# Designing a minibinder against a TrmB-family protein

The target is a halobacterial protein containing the N-terminal domain of the transcription regulator TrmB. The binding site is mostly helical and includes Ala37, Lys48, Leu49, Ala50, Leu52, Ser53, Asn56, Ser57 and Ser60, together with Pro47 in a loop and Tyr71 on a strand.

Target sequence: MELTHDTAHPAGLPSELDSAQAKLVYFYLEASEGATATDLHQSLGLPKLAILSVLNSLASQGLVEQTDATYVATDSTRRNN

Starting 90-residue binder: SILRIEIKLKSKSKKIESLIKQLAEVMDDVEEAKFTDNVKSVKFREDGSRYSIELDKNLRLYLAIDAGEGKPLDPDAVASFLNLVANALN

Here is the predicted structure of the unmutated complex.
């Protein structure tokens, strides 16, 4: 997207995402509608330890949910609960 | 360079056991995984470093990171590993 005006993404990422890796992982999960740790490793080029560290932290904050091996970003209407 | 940490836990930790199982299932290069009544442990490699986590039945948690002879520990990798453990201890 070449334009920078705010109509495209007014809400942005949750403010709890205070690291570049956390923002990247959360963005990818939201755009892909779910991914495994292996998917994230392969797609983002981050070590699996870094991926798991971010995922487990995001899960503890309620920002992602895990079903089996798949992580999904929590709906914005539910993540404050 | 090698980092070793031993922690005596106050109580059983299902989160630590789940983390050990998660690492054994997710990491590409798992050298050893044990899930017995007396010990839960995993050893694996990533990016040239070796990692281990072991919880014994006496609630002693052993952590190790070995970057190999003559190599410094990678601070980002150390942080990732220790953050996983710290999150599981809370």

All structures and binding outcomes here are predictions, and none has been measured. Each step makes substitutions in the template, meaning the best design so far, and compares the variant with it.

## Step 1: phenylalanine in place of Asp47, glutamate in place of Leu84

Against the template, this variant loses heavily on predicted affinity. The binder's Leu84, on its second helix, packs against the target's Leu52, Ser53 and Asn56, while its loop residue Asp47 only grazes the target's Pro47. The variant has no reliable bound structure. Burying a carboxylate costs hydration, so disturbed packing at 84 is a plausible cause. The template stays.

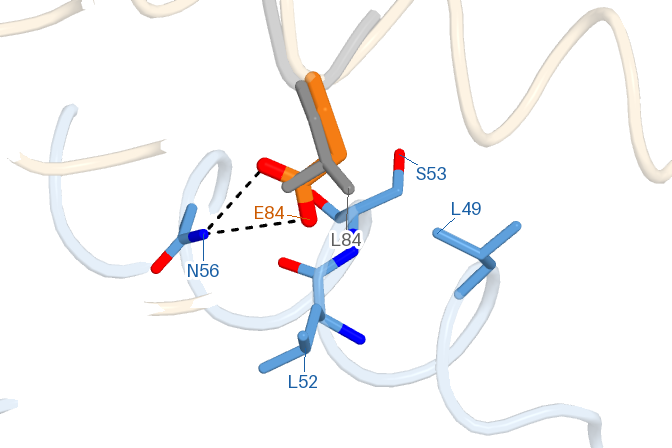
Glutamate in place of Leu84 beside the target's Leu49, Leu52, Ser53 and Asn56, with the old side chain gray, the new one orange and target residues blue. The close-ups each come from a single predicted structure, whose polar contacts are dashed; a bond that most other predictions lack is treated as absent in the text.

## Step 2: phenylalanine in place of Met27, lysine in place of Leu84

With these substitutions, predicted binding gets much worse. The binder's Met27 lies in a loop against the target's Lys48 and Leu49. Phenylalanine is more rigid, and lysine brings a charge to the packing site at 84. Either might explain why the variant cannot be placed with confidence. Neither is kept.

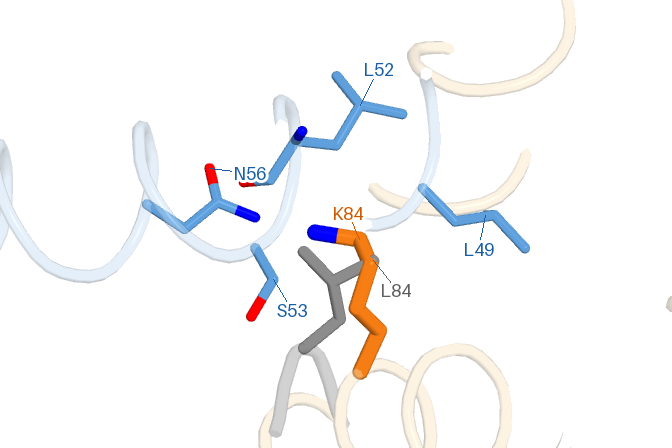
Lysine in place of Leu84, near the target's Leu49, Leu52, Ser53 and Asn56.

## Step 3: asparagine in place of Asp47, glutamate in place of Leu84

Modelling says this pair greatly weakens the interface, and no dependable complex emerges. Asparagine nearly preserves the shape of the binder's peripheral Asp47, so suspicion falls mainly on the glutamate shared with step 1. The template is unchanged.

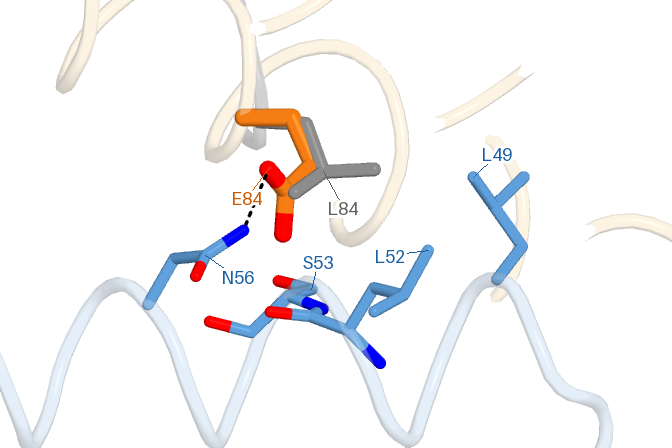
Glutamate in place of Leu84, with the target's Leu49, Leu52, Ser53 and Asn56.

## Step 4: isoleucine in place of Val26, tryptophan in place of Glu46

The prediction is a large regression from the template. The binder's Val26, on its first helix, packs against the target's Lys48 and Leu52 and hydrogen-bonds to Lys48 through its own backbone. Glu46, on the binder's third strand, rests against the target's Pro47 and Lys48 and hydrogen-bonds to the backbone of Lys48 and Leu49.

A carboxylate accepts hydrogen bonds from backbone NH groups well, which tryptophan's side chain cannot do. That may be why the binding mode becomes uncertain, although isoleucine could also crowd its site. Both are dropped.

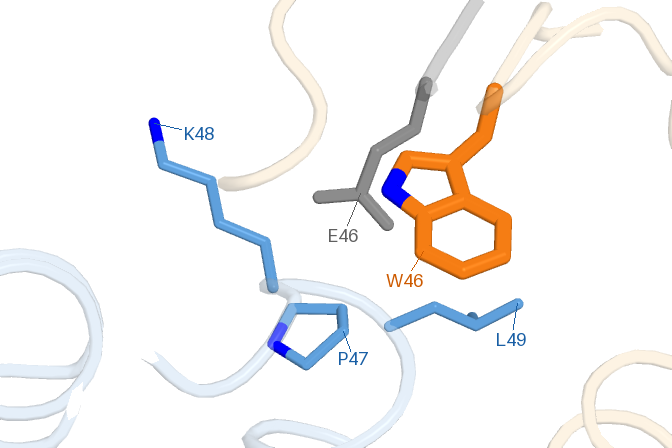
Tryptophan in place of Glu46, beside the target's Pro47, Lys48 and Leu49.

## Step 5: histidine in place of Val26, threonine in place of Ser80

The computed verdict is a severely impaired binder, without a trustworthy docked position. Histidine puts a polar ring where the binder's compact valine meets the target's Leu52. Threonine adds a methyl group where Ser80, on the binder's second helix, touches the target's Leu49. Both sites may be short of room. The template stands.

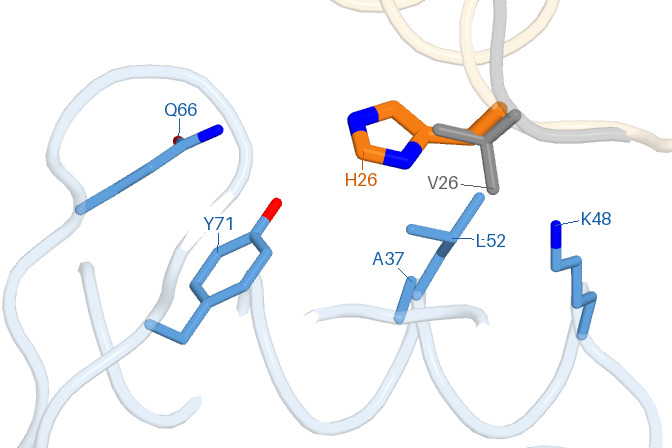
Histidine in place of Val26, among the target's Ala37, Lys48, Leu52, Gln66 and Tyr71.

## Step 6: asparagine in place of Tyr51, arginine in place of Leu84

With these changes, the binder is predicted to hold the target far less tightly. Tyr51, on its fourth strand, lies against the target's Leu49. Asparagine offers much less surface there, and arginine puts a long, charged group at the binder's position 84. Two packing sites probably suffer together, and no clear arrangement is found. The pair is discarded.

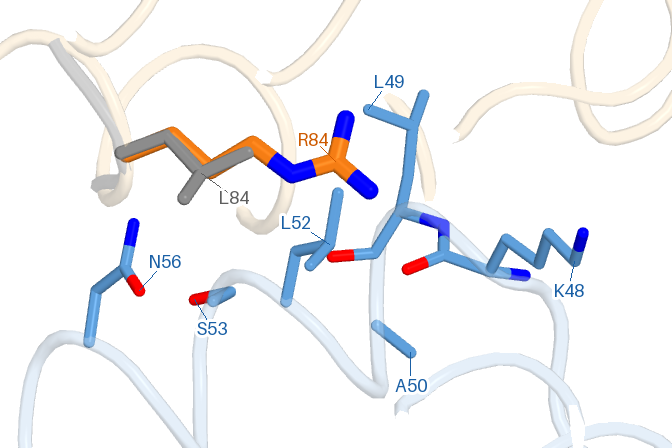
Arginine in place of Leu84, overlaid on the template's pose near the target's Lys48, Leu49, Ala50, Leu52, Ser53 and Asn56.

## Step 7: threonine in place of Asn87, glutamine in place of Asn90

Against the template, this variant wins on predicted affinity. Asn87, on the binder's second helix, hydrogen-bonds to the target's Ser60 and to the backbone of Asn56. Threonine gives up those bonds and packs against Asn56. At the binder's C-terminus, Asn90 has no lasting contact, whereas glutamine brushes the target's Ser60.

The binder's unchanged Asn83 also gains a hydrogen bond to the target's Ser53. Exposed hydrogen bonds compete with water, so trading them for packing may pay, although neither substitution can be credited alone. This variant becomes the template.

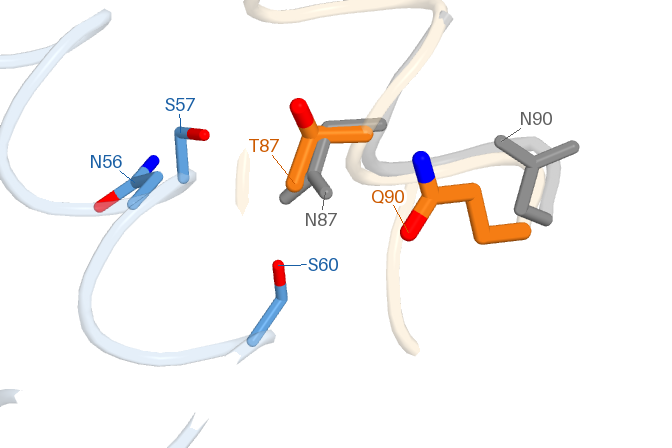
Threonine in place of Asn87 and glutamine in place of Asn90, by the target's Asn56, Ser57 and Ser60.

## Step 8: isoleucine in place of Leu23, leucine in place of Glu46

Here, predicted binding gets far worse, and the complex is poorly defined. Leu23, on the binder's first helix, only skims the target's Leu49 and Leu52. Leucine at the binder's position 46, like tryptophan, cannot accept hydrogen bonds from the target's backbone, which seems the likelier problem. Neither change is retained.

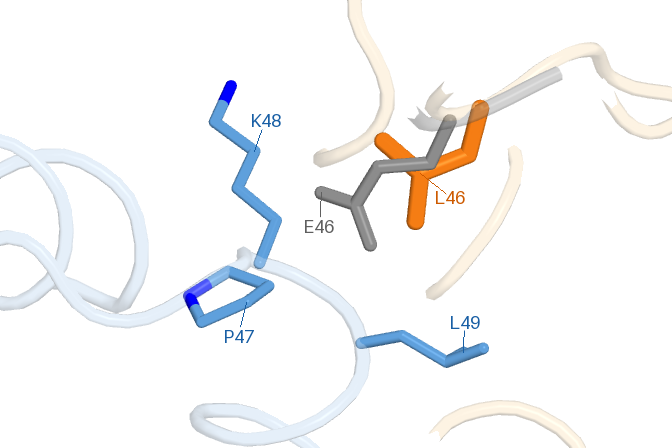
Leucine in place of Glu46, next to the target's Pro47, Lys48 and Leu49.

## Step 9: glutamine in place of Val26, asparagine in place of Phe44

Modelling says these substitutions sharply weaken the interface. The binder's Val26 packs on the target's Leu52, and Phe44, on the binder's third strand, covers the target's Leu49. Polar amides are poor partners for leucines, and glutamine is another side chain larger than valine. This may explain the lack of a credible complex. The template stays.

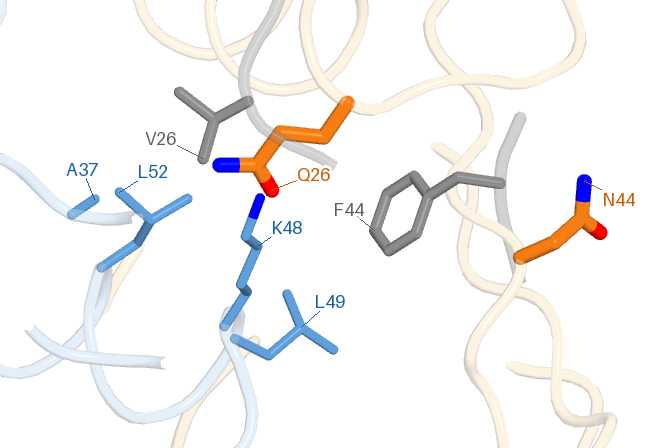
Glutamine in place of Val26 and asparagine in place of Phe44, overlaid on the template's pose by the target's Ala37, Lys48, Leu49 and Leu52.

## Step 10: leucine in place of Tyr51, asparagine in place of Phe81

This pair is predicted to fall far behind the template, with no settled binding mode. Leucine, like asparagine earlier, lacks the broad ring that the binder's Tyr51 lays against the target's Leu49. Phe81, on the binder's second helix, hardly reaches Leu49, but a polar replacement might loosen the binder's own packing. Both are set aside.

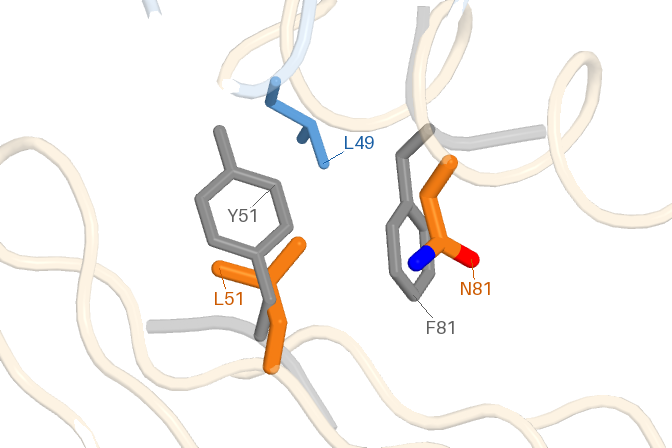
Leucine in place of Tyr51 and asparagine in place of Phe81, around the target's Leu49.

## Step 11: threonine in place of Asp28, leucine in place of Phe81

The computed verdict is an improved binder. Its loop residue Asp28 packs against the target's Lys48 and forms a salt bridge with it, while threonine makes a hydrogen bond instead. Leucine at the binder's position 81 stays nonpolar and keeps the faint contact with the target's Leu49.

Elsewhere, the binder's Asn83 gains a hydrogen bond to the backbone of the target's Ser53, and its Leu84 now reaches Leu49. The second helix may be seating better, and the salt bridge appears dispensable. Both substitutions enter the template.

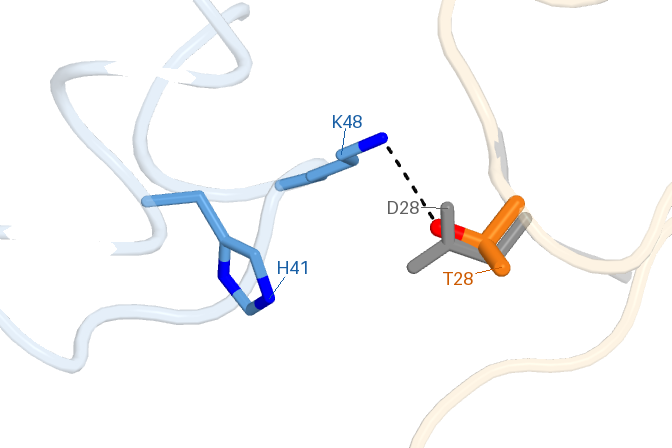
Threonine in place of Asp28, near the target's His41 and Lys48.

## Step 12: serine in place of Lys10, valine in place of Ala33

With these substitutions, the binder is predicted to grip the target more tightly. Position 10 lies in a binder loop and position 33 on its second strand, and neither touches the target consistently before or after. The contacts do not explain the gain, though valine's preference for strands might steady the fold. Both are carried forward.

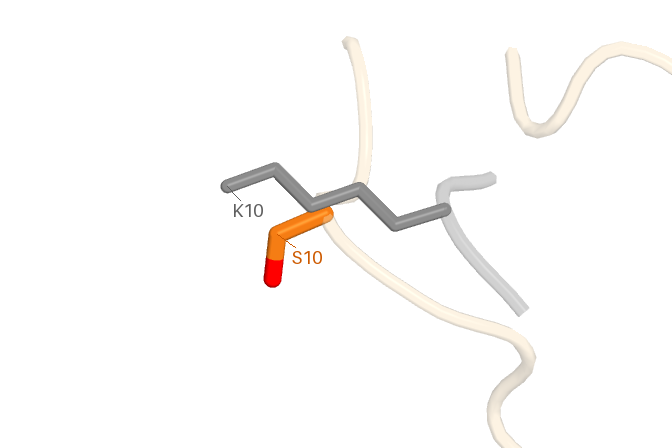
Serine in place of Lys10, with no target residue near enough to be drawn.

## Step 13: glycine in place of Glu46, glutamate in place of Leu84

Against the template, this variant loses badly on predicted affinity and cannot be positioned reliably. Glycine removes the binder side chain that meets the backbone of the target's Lys48 and Leu49. Glutamate replaces a leucine that now packs on the target's Leu49, Leu52, Ser53 and Asn56. Either loss might suffice, and neither change is kept.

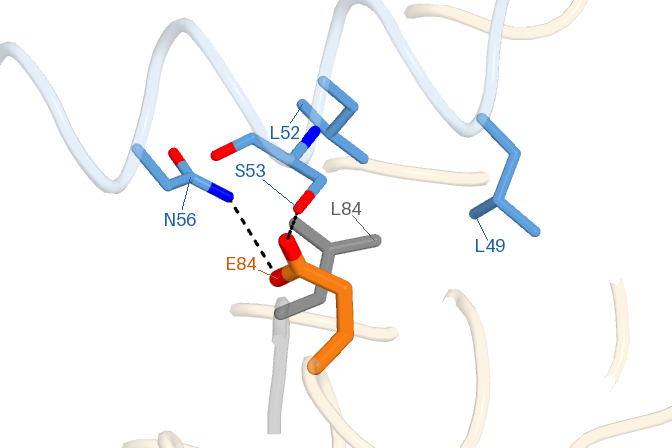
Glutamate in place of Leu84, facing the target's Leu49, Leu52, Ser53 and Asn56.

## Step 14: lysine in place of Ser80, tyrosine in place of Thr87

For this pair, predicted binding gets much worse, despite several new contacts. The binder's Ser80 touches just Leu49 on the target. Lysine packs on Leu49, Ala50 and Ser53, forms a salt bridge with the target's Asp18 and hydrogen-bonds to its Gln21. Tyrosine trades threonine's contact with the target's Asn56 for packing and a hydrogen bond at Ser57. The binder's Met27 also regains a contact with Leu49.

Meanwhile, the binder's Phe44 leaves Leu49, its Gln22 loses a hydrogen bond to Asn56, and its Asn83 loses the one to the Ser53 backbone. The larger side chains probably shift the binder, at the expense of more valuable contacts. The template stands.

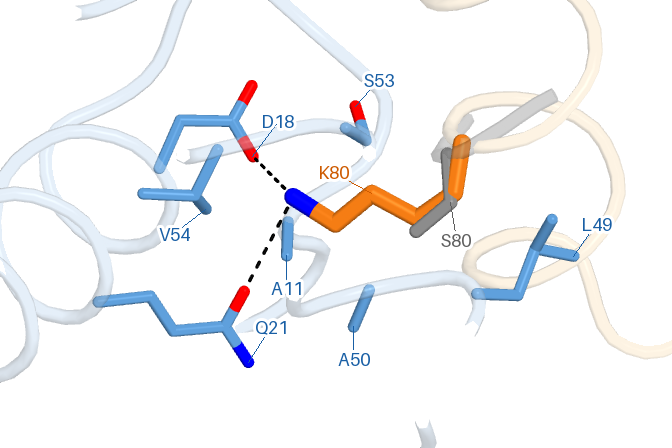
Lysine in place of Ser80, among the target's Ala11, Asp18, Gln21, Leu49, Ala50, Ser53 and Val54.

## Step 15: lysine in place of Thr28, histidine in place of Glu46

Modelling says these changes weaken the interface severely, leaving its geometry in doubt. Lysine at the binder's position 28 may repel the target's Lys48, to which threonine hydrogen-bonds. Histidine, like every earlier replacement for the binder's Glu46, lacks the carboxylate suited to the target's backbone. Both are dropped.

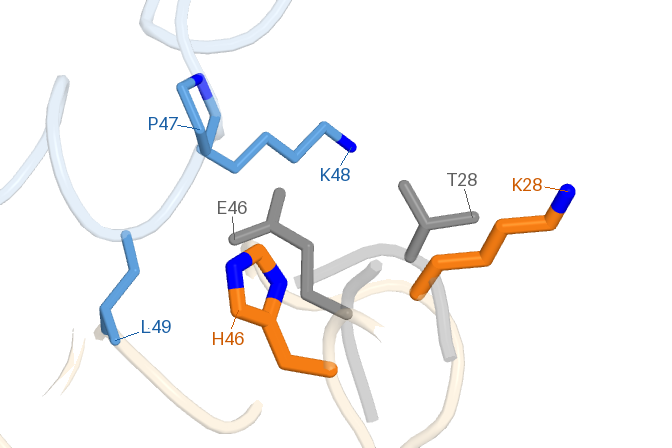
Histidine in place of Glu46 and lysine in place of Thr28, by the target's Pro47, Lys48 and Leu49.

## Step 16: leucine in place of Met27, lysine in place of Leu84

The prediction is a steep regression from the template, with no convincing complex. Leucine is a mild replacement for the binder's Met27, which packs on the target's Lys48, though its branching may fit less well. The lysine shared with step 2 is the stronger suspect, since it probably disrupts packing against the target's helix. The template is unchanged.

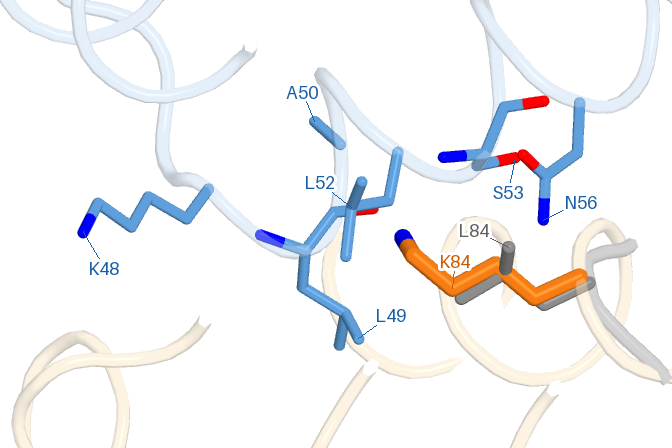
Lysine in place of Leu84, overlaid on the template's pose with the target's Lys48, Leu49, Ala50, Leu52, Ser53 and Asn56.

## Step 17: arginine in place of Met27, isoleucine in place of Leu84

The computed verdict is a greatly impaired binder whose placement is uncertain. Arginine puts a positive charge beside the target's Lys48. Isoleucine keeps the binder's position 84 nonpolar but branches closer to the backbone. Leucine's exact shape may matter, although the accompanying arginine prevents a firm conclusion. Neither is kept.

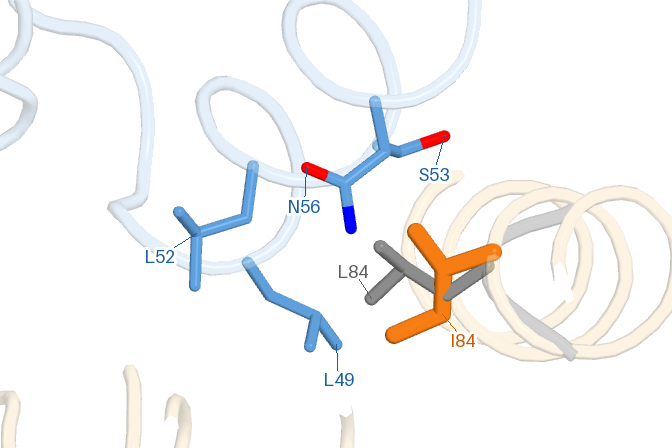
Isoleucine in place of Leu84, overlaid on the template's pose against the target's Leu49, Leu52, Ser53 and Asn56.

## The resulting design

The best design is the template from step 12. It carries Ser10, Thr28, Val33, Leu81, Thr87 and Gln90, has a confidently modelled interface, and is predicted to bind far better than the starting design.

Final sequence: SILRIEIKLSSKSKKIESLIKQLAEVMTDVEEVKFTDNVKSVKFREDGSRYSIELDKNLRLYLAIDAGEGKPLDPDAVASLLNLVATALQ

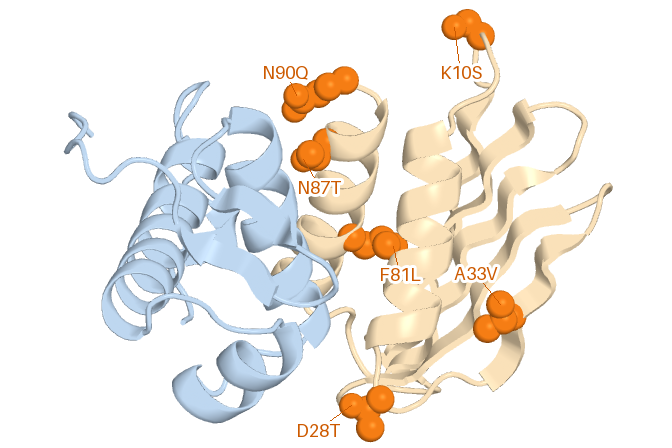
The final complex, with the target pale blue, the binder pale orange and side chains that differ from the start as orange spheres.

## What this target wants from a binder

Because the substitutions come in pairs, each preference is an inference. The predictions favor nonpolar cover for the target's Leu49 and Leu52, supplied by the binder's Leu84, compact Val26, and aromatic Phe44 and Tyr51. They also favor the binder's Glu46 against the backbone of the target's Lys48 and Leu49, with flexible Met27 and neutral, polar Thr28 beside Lys48.

Around this core, the favored binder has Gln22 hydrogen-bonding to the target's Asn56 and Tyr71, and Asn83 to Ser53. It keeps small side chains at its positions 80 and 87 and a nonpolar one at 81.

The predictions argue against charge at the binder's position 84, replacement of its Glu46, loss of the rings at 44 and 51, and positive charge near the target's Lys48. They also disfavor extra bulk at the binder's positions 26, 80 and 87, even where a longer side chain makes new contacts.